# Substitutions in a minibinder against an NADPH-dependent FMN reductase-like protein

The target is an NADPH-dependent FMN reductase-like domain-containing protein from Alphaproteobacteria.

Target sequence: MADGSRFNVLTICGSLRKGSFNRQLMNTLPALAPPEMKLTEAPPFSGIPIYNFDIQNEQGFPAEVNTLADAIRAADGLIIVSPEYNWSIPGGLKNAIDWMSRMKDQPFAGKPVALQSAAGGLLGGSRMQYHLRQSLTSIDVFLFGRPEVLITFAAQKFDEAGNLKDDTARDLIKQQLADFAKFIVRVRD

Starting binder sequence: MREVIEELFRRVEDDEELYRILREMMQNDNEDSEENEKIMEEMTEEEKEAIEEIERIYYEYVNR

Structure prediction before any mutation:
Amino acid sequence: MADGSRFNVLTICGSLRKGSFNRQLMNTLPALAPPEMKLTEAPPFSGIPIYNFDIQNEQGFPAEVNTLADAIRAADGLIIVSPEYNWSIPGGLKNAIDWMSRMKDQPFAGKPVALQSAAGGLLGGSRMQYHLRQSLTSIDVFLFGRPEVLITFAAQKFDEAGNLKDDTARDLIKQQLADFAKFIVRVRD
Amino acid sequence: MREVIEELFRRVEDDEELYRILREMMQNDNEDSEENEKIMEEMTEEEKEAIEEIERIYYEYVNR
Repeated sequence: MADGSRFNVLTICGSLRKGSFNRQLMNTLPALAPPEMKLTEAPPFSGIPIYNFDIQNEQGFPAEVNTLADAIRAADGLIIVSPEYNWSIPGGLKNAIDWMSRMKDQPFAGKPVALQSAAGGLLGGSRMQYHLRQSLTSIDVFLFGRPEVLITFAAQKFDEAGNLKDDTARDLIKQQLADFAKFIVRVRD
Repeated sequence: MREVIEELFRRVEDDEELYRILREMMQNDNEDSEENEKIMEEMTEEEKEAIEEIERIYYEYVNR
């Protein structure tokens, strides 16, 4: 018996750009995860066209939407690690959510989800997280509440190799991941 | 959130430079802000210590 108790948790980075601190944050998570949590990066969403019902009606769901939705359905939980753009959710990430929300067996229903963000200023992406929680509530996710991971002043927290060097942030992430693992078990029972 | 932000500004209201720094770094939370990076480089050691204390208060409030 190999590992029947480990959770498969999918990670999604909301940033598409190379060098994003949110990608660096996401890359840190495997080293900080509790032993029962296996992290796998989600398939990409950058090629998904802007949601348009005419496209859906005439052509069905784009292949990238189906691939991402299948990965979410298979996962025991989801961690979304996203920057804040203009006090809100990045457009590409929101677009992927919009597409998947149109599916009859849409993949978010009942899915445990935790949120993280790294931002350049004081608030650590809290306004983005507020907007994202609202959107995800509309599609029946089980949102993990606390602790929140909001990495403030991100340019000071990552080294040139992209490693998170701030001990306070690392401890907070460890705590969130451990509590998220417990949350997954709790909502399953 | 509004309540903690008001408290943070109250703590620096007598220091014009810290007030300006806090306001600018709250306004633009974009992860790739060159303006925020320049502000961090130009801060004195005393200013950096004050911002770190503000950060601790914010984290404590968010996760209380």

Nothing here is measured in the lab: all structures and effects on binding are computed predictions.

## Mutant 1: Met26Ile

Met26, in binder helix 2, rests against target Leu122 and Leu123, and its backbone hydrogen-bonds to target Arg127. The mutant ranks higher than the starting design and becomes the parent. Ile26 keeps the same contacts, while binder Leu22 loses touch with target Leu122, so the contacts do not explain the gain.

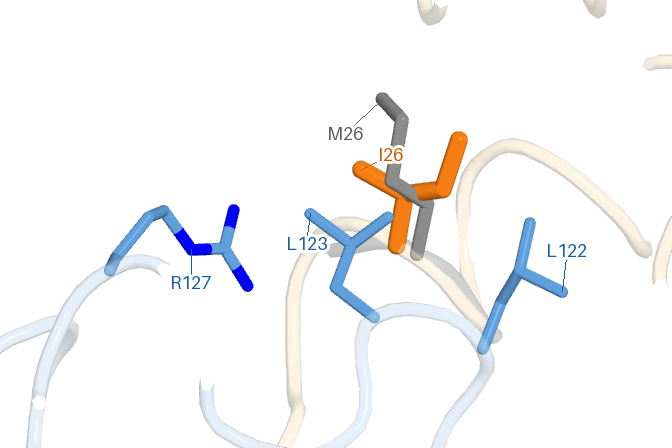
Met26Ile, with the old side chain in gray, the new one in orange, and target Leu122, Leu123 and Arg127 in blue. Only one of the repeated predictions is pictured each time, with dashes for its possible hydrogen bonds; the discussion ignores those that don't recur across predictions.

## Mutant 2: Met1Leu, Gln27Ile, Ile54Tyr, Tyr58Ile

Met1 grazes target Ser126, and the Gln27 backbone bonds to target Trp87. In helix 4, Ile54 meets target Leu122, while Tyr58 lies against target Leu123 and Thr152 and hydrogen-bonds to Ser126 and the Leu123 backbone.

The combination is predicted to be harmful and is dropped. Leu1 and Ile27 behave as before, but Tyr54 only skims target Leu122. Ile58 touches both target leucines without tyrosine's hydrogen bonds, and binder Tyr59 loses its bonds to the target backbone. Poorer anchoring of helix 4 is a plausible cause.

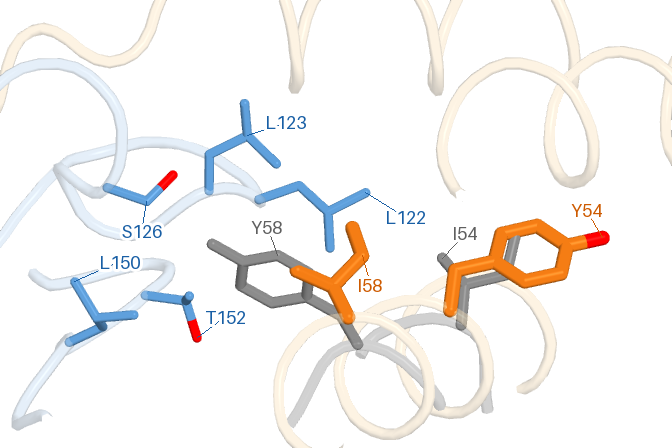
Tyr58Ile and Ile54Tyr with target Leu122, Leu123, Ser126, Leu150 and Thr152.

## Mutant 3: Glu55Lys, Tyr58Ile, Val62Tyr, Asn63Gln

Along helix 4, Glu55 forms a salt bridge with target Lys157, Tyr58 bonds to target Ser126, Val62 covers target Glu148 and Leu150, and Asn63 meets target Pro147 and Glu148.

This mutant ranks far lower, and the parent stays. No reliable bound arrangement emerges. Repulsion between binder Lys55 and target Lys157 could contribute, but its effect cannot be separated from the rest.

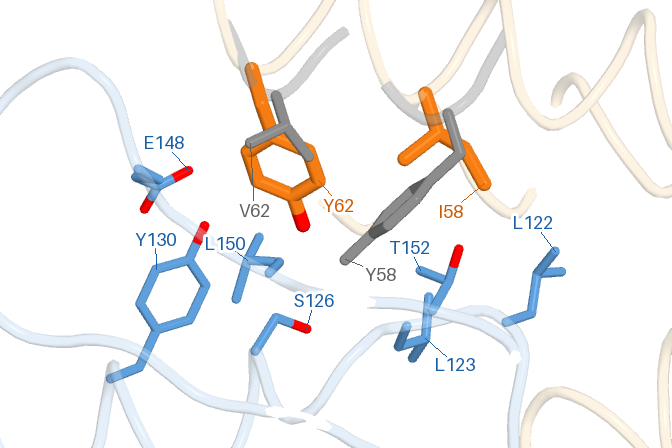
Val62Tyr and Tyr58Ile with target residues including Leu123, Ser126, Glu148 and Leu150.

## Mutant 4: Gln27Phe, Asp29Trp, Glu37Trp, Arg64Trp

Asp29, in the loop after helix 2, hydrogen-bonds to the backbone of the target's glycine-rich loop, Gly120 to Gly125. Glu37 in helix 3 touches target Ala155, and the backbones of Gln27 and Arg64 bond to target Trp87 and Arg146, respectively.

The substitutions are predicted to be very harmful and are discarded. The binder cannot be placed with confidence, perhaps because tryptophan is too large for the site Asp29 occupies.

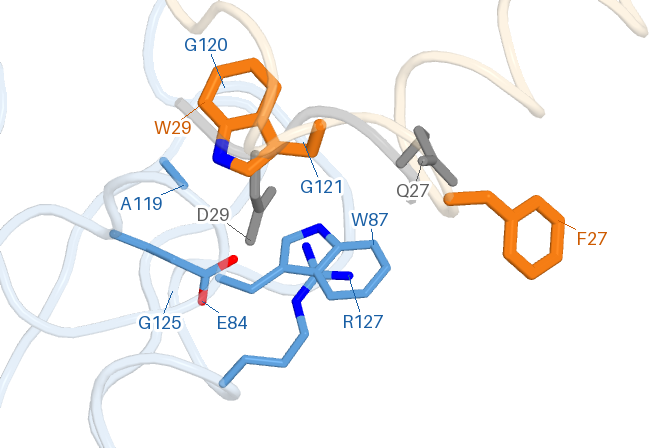
Asp29Trp and Gln27Phe with target residues including Glu84, Trp87, Gly120 and Arg127.

## Mutant 5: Asn30Glu

Binder loop residue Asn30 hydrogen-bonds to the backbone of target Asn86. Glutamate is predicted to be helpful here and joins Ile26 in the parent. It preserves that bond and also leans against target Tyr85, probably thanks to its longer side chain.

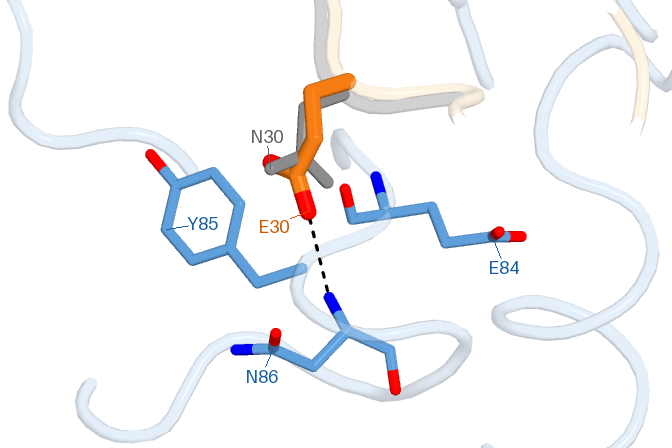
Asn30Glu with target Glu84, Tyr85 and Asn86.

## Mutant 6: Asp29Glu, Glu30Arg, Glu31Thr, Asp32Glu

In the same binder loop, Asp29 holds the target's glycine-rich stretch, Glu30 meets target Tyr85, and Asp32 brushes target Arg17. Glu31 forms a salt bridge with that arginine and hydrogen-bonds to target Ser20, Asn22 and the Phe21 backbone.

The mutant ranks far below the parent and is set aside. Its position on the target is uncertain. The loop probably depends on the length and charge of its acidic side chains, though no single substitution can be blamed.

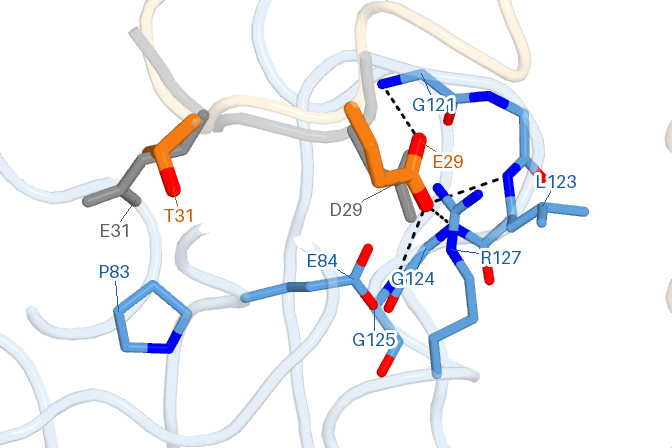
Asp29Glu and Glu31Thr with target Pro83, Glu84, Gly121 to Gly125 and Arg127.

## Mutant 7: Gln27Met, Glu31Asp, Asp32Ser, Tyr59His

Gln27 contacts target Trp87, while Glu31 pairs with target Arg17 and Asp32 hardly reaches it. Tyr59 in helix 4 hydrogen-bonds to target Leu150, Thr152 and Lys157.

Together these rank lower, so the parent is unchanged. Met27 keeps the old contacts. Asp31 still bonds to target Ser20 and Asn22 and adds Ser15, but the salt bridge disappears, although Ser32 now bonds to target Arg17. His59 retains only target Thr152, and binder Asp29 loses part of its hold on the glycine-rich loop. Shorter reach at positions 31 and 59 may be responsible.

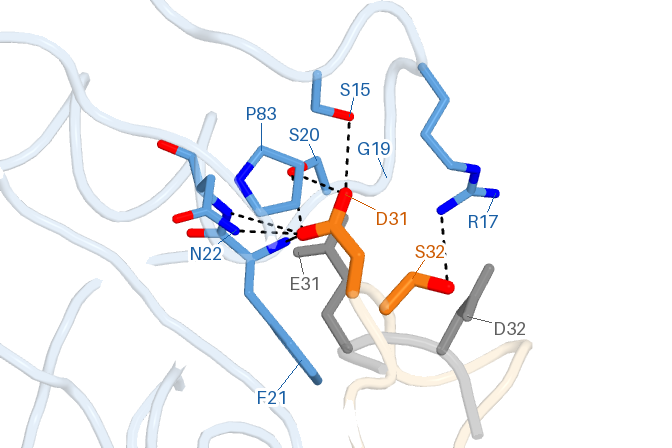
Glu31Asp and Asp32Ser with target residues including Ser15, Arg17, Ser20 and Asn22.

## Mutant 8: Leu8Asn

Leu8, in binder helix 1, makes only glancing contact with target Leu122. The substitution is predicted to be very harmful and is not kept. Asn8 has no consistent target contact, and the small shifts elsewhere do not explain the drop. Leucine may support the binder's own hydrophobic core, a role that a polar residue with low helix propensity would fill poorly.

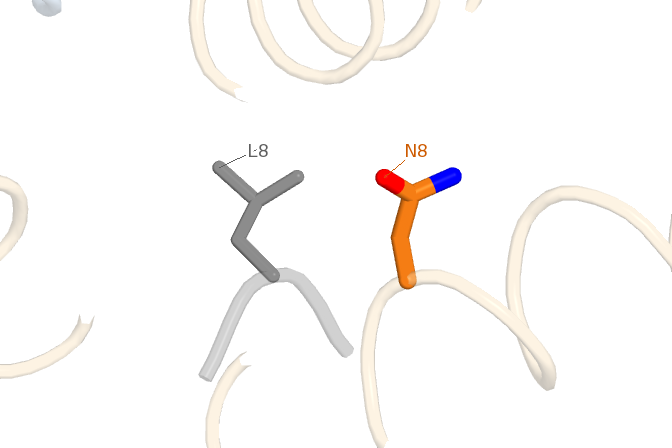
Leu8Asn, with the old binder overlaid on the new pose and no target residue near enough to draw.

## Mutant 9: Leu8Glu

The same leucine, at the fringe of target Leu122, now becomes an acid. This mutant ranks lower, and Leu8 stays. Glu8 finds no lasting partner on the target. Lost internal packing again seems likely, with glutamate's greater tolerance of helices perhaps making it less damaging than asparagine.

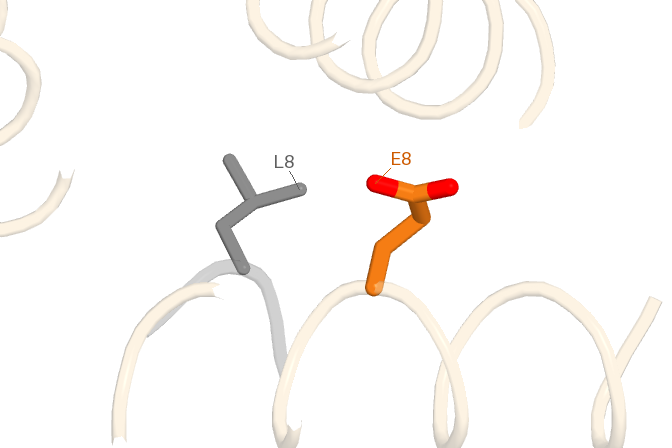
Leu8Glu, with the old binder superimposed on the new pose and no target residue within drawing range.

## Mutant 10: Met25Leu, Tyr59Gln, Asn63Gln, Arg64Gln

Met25 in helix 2 touches target Phe153 and shares a backbone hydrogen bond with target Leu122. Tyr59 bonds to target Leu150, Thr152 and Lys157, and Asn63 meets target Pro147 and Glu148. The terminal Arg64 bonds through its backbone to target Arg146, bringing like charges together.

The mutant ranks higher, and all its substitutions enter the parent. Leu25 preserves methionine's contacts, while Gln59 keeps only the bond to the target Leu150 backbone. Gln63 adds a backbone bond to target Arg146, and Gln64 retains its own without the positive charge. Binder Asp29 and Glu55 gain contacts with target Leu122 and Thr152, respectively. Relief of repulsion is a reasonable explanation, but no mutant isolates it.

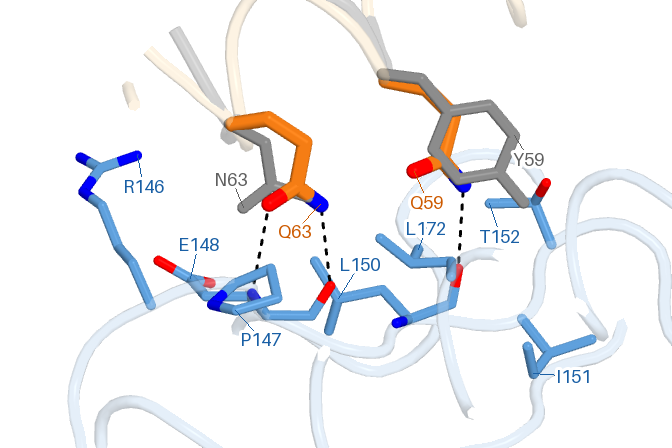
Tyr59Gln and Asn63Gln with target residues including Arg146, Pro147, Glu148, Leu150 and Thr152.

## Mutant 11: Asp29Glu, Glu55Arg, Tyr58Ile, Gln59Phe

Asp29 sits in the target's glycine-rich loop, near target Glu84. Glu55 pairs with target Lys157, Tyr58 bonds to target Leu123 and Ser126, and Gln59 bonds to target Leu150.

This set is predicted to be very harmful and is dropped. Glu29 keeps the backbone bonds but presses against the like-charged target Glu84. Arg55, Ile58 and Phe59 all touch the target, yet their predecessors' hydrogen bonds and salt bridge are gone, and binder Val62 loses its packing. Nonpolar contact seems a poor replacement for those interactions.

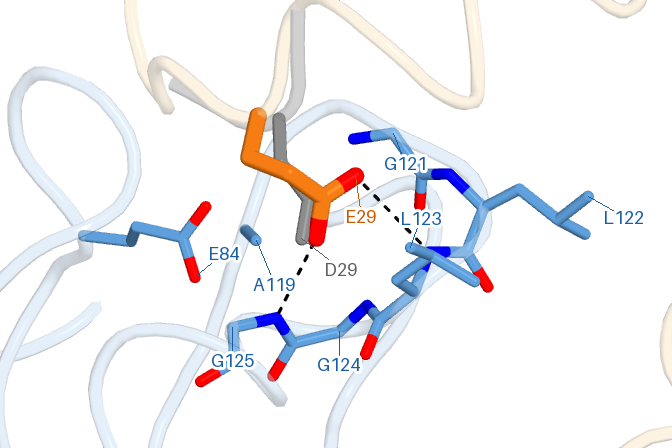
Asp29Glu with target Glu84, Ala119 and Gly121 to Gly125.

## Mutant 12: Asn36Val

Asn36, in binder helix 3, lightly brushes target Gly120 and Gly121. Valine is predicted to be harmless but brings no gain, so the parent stands. Val36 just reaches target Gly120, suggesting that this position contributes little.

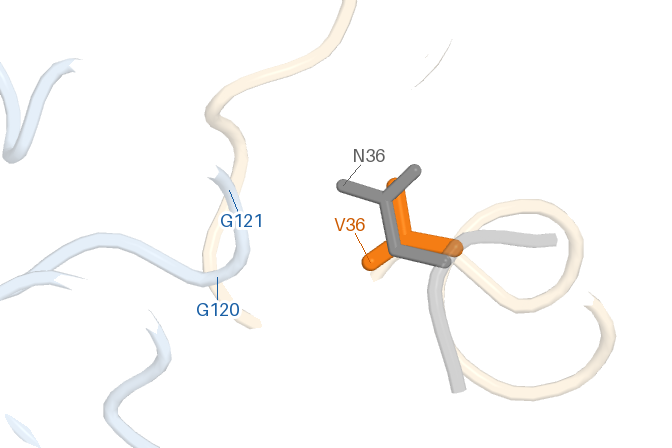
Asn36Val with target Gly120 and Gly121.

## Mutant 13: Leu8Met, Leu25Asn, Ile26Phe, Met40Ile

Leu8 grazes target Leu122, and Ile26 rests on target Leu122 and Leu123. Leu25 and Met40, the latter in helix 3, lie against target Phe153.

The mutant ranks far lower and is not carried forward. The contacts offer little explanation: those at the substituted positions persist or grow, although binder Ile54 leaves target Leu122. Polar Asn25 in hydrophobic surroundings, or crowding by Phe26, might be the cost.

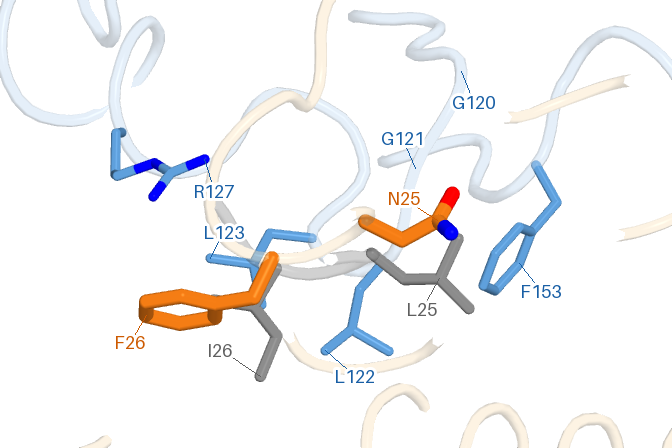
Leu25Asn and Ile26Phe with target Gly120 to Leu123, Arg127 and Phe153.

## Mutant 14: Glu31Leu, Glu55Leu, Gln59Phe, Val62Asn

Glu31 and Glu55 form salt bridges with target Arg17 and Lys157, respectively. Gln59 bonds to target Leu150, and Val62 sits against target Glu148 and Leu150.

These substitutions are predicted to be very harmful, leaving the parent in place. The complex has no dependable geometry. Leucine can make neither the salt bridges nor the side-chain hydrogen bonds of glutamate, which probably accounts for part of the loss.

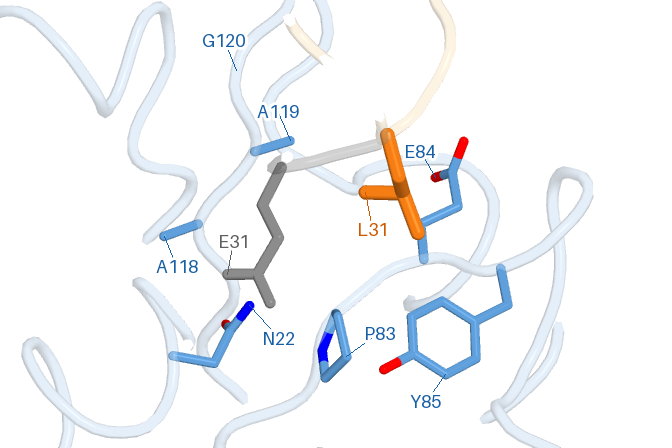
Glu31Leu with target Asn22, Pro83 to Tyr85 and Ala118 to Gly120.

## Mutant 15: Ile54Leu

Ile54, in binder helix 4, leans on target Leu122. The mutant ranks about level with the parent, which is retained. Leu54 scarcely reaches target Leu122 and binder Asp29 and Tyr58 each lose some contact, but binder Glu55 now meets that target leucine, possibly compensating.

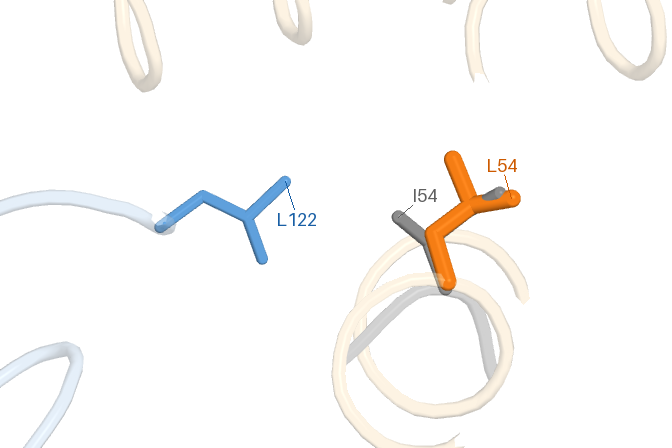
Ile54Leu with target Leu122.

## The resulting design and what the predictions favor

The best design is mutant 10, which carries Met25Leu, Met26Ile, Asn30Glu, Tyr59Gln, Asn63Gln and Arg64Gln. It ranks far higher than the start, and its interface is predicted with confidence.

Final binder sequence: MREVIEELFRRVEDDEELYRILRELIQNDEEDSEENEKIMEEMTEEEKEAIEEIERIYQEYVQQ

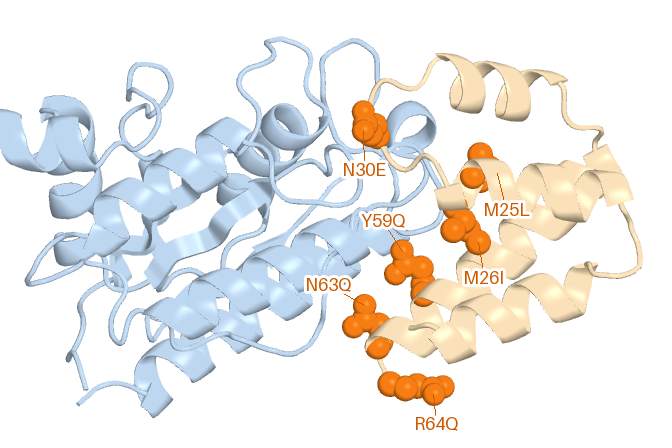
The final complex, with the target in pale blue, the binder in pale orange and side chains that differ from the start as orange spheres.

The predictions favor an acidic binder loop, with Asp29 against the target's glycine-rich backbone, Glu30 beside target Tyr85, and Glu31 reaching target Arg17. They also favor aliphatic side chains at binder positions 25, 26, 51 and 54, around target Leu122, Leu123 and Phe153. On helix 4, the preferred design keeps Glu55 for target Lys157, Tyr58 for target Leu123 and Ser126, and Val62 for target Leu150, then ends in neutral glutamines near target Arg146.

The predictions argue against asparagine or glutamate at binder position 8, despite its slight target contact. Enlarging Asp29, shortening or neutralizing Glu31, removing the charge of Glu55 and replacing Tyr58 with isoleucine also look best avoided, although that evidence comes only from combined substitutions.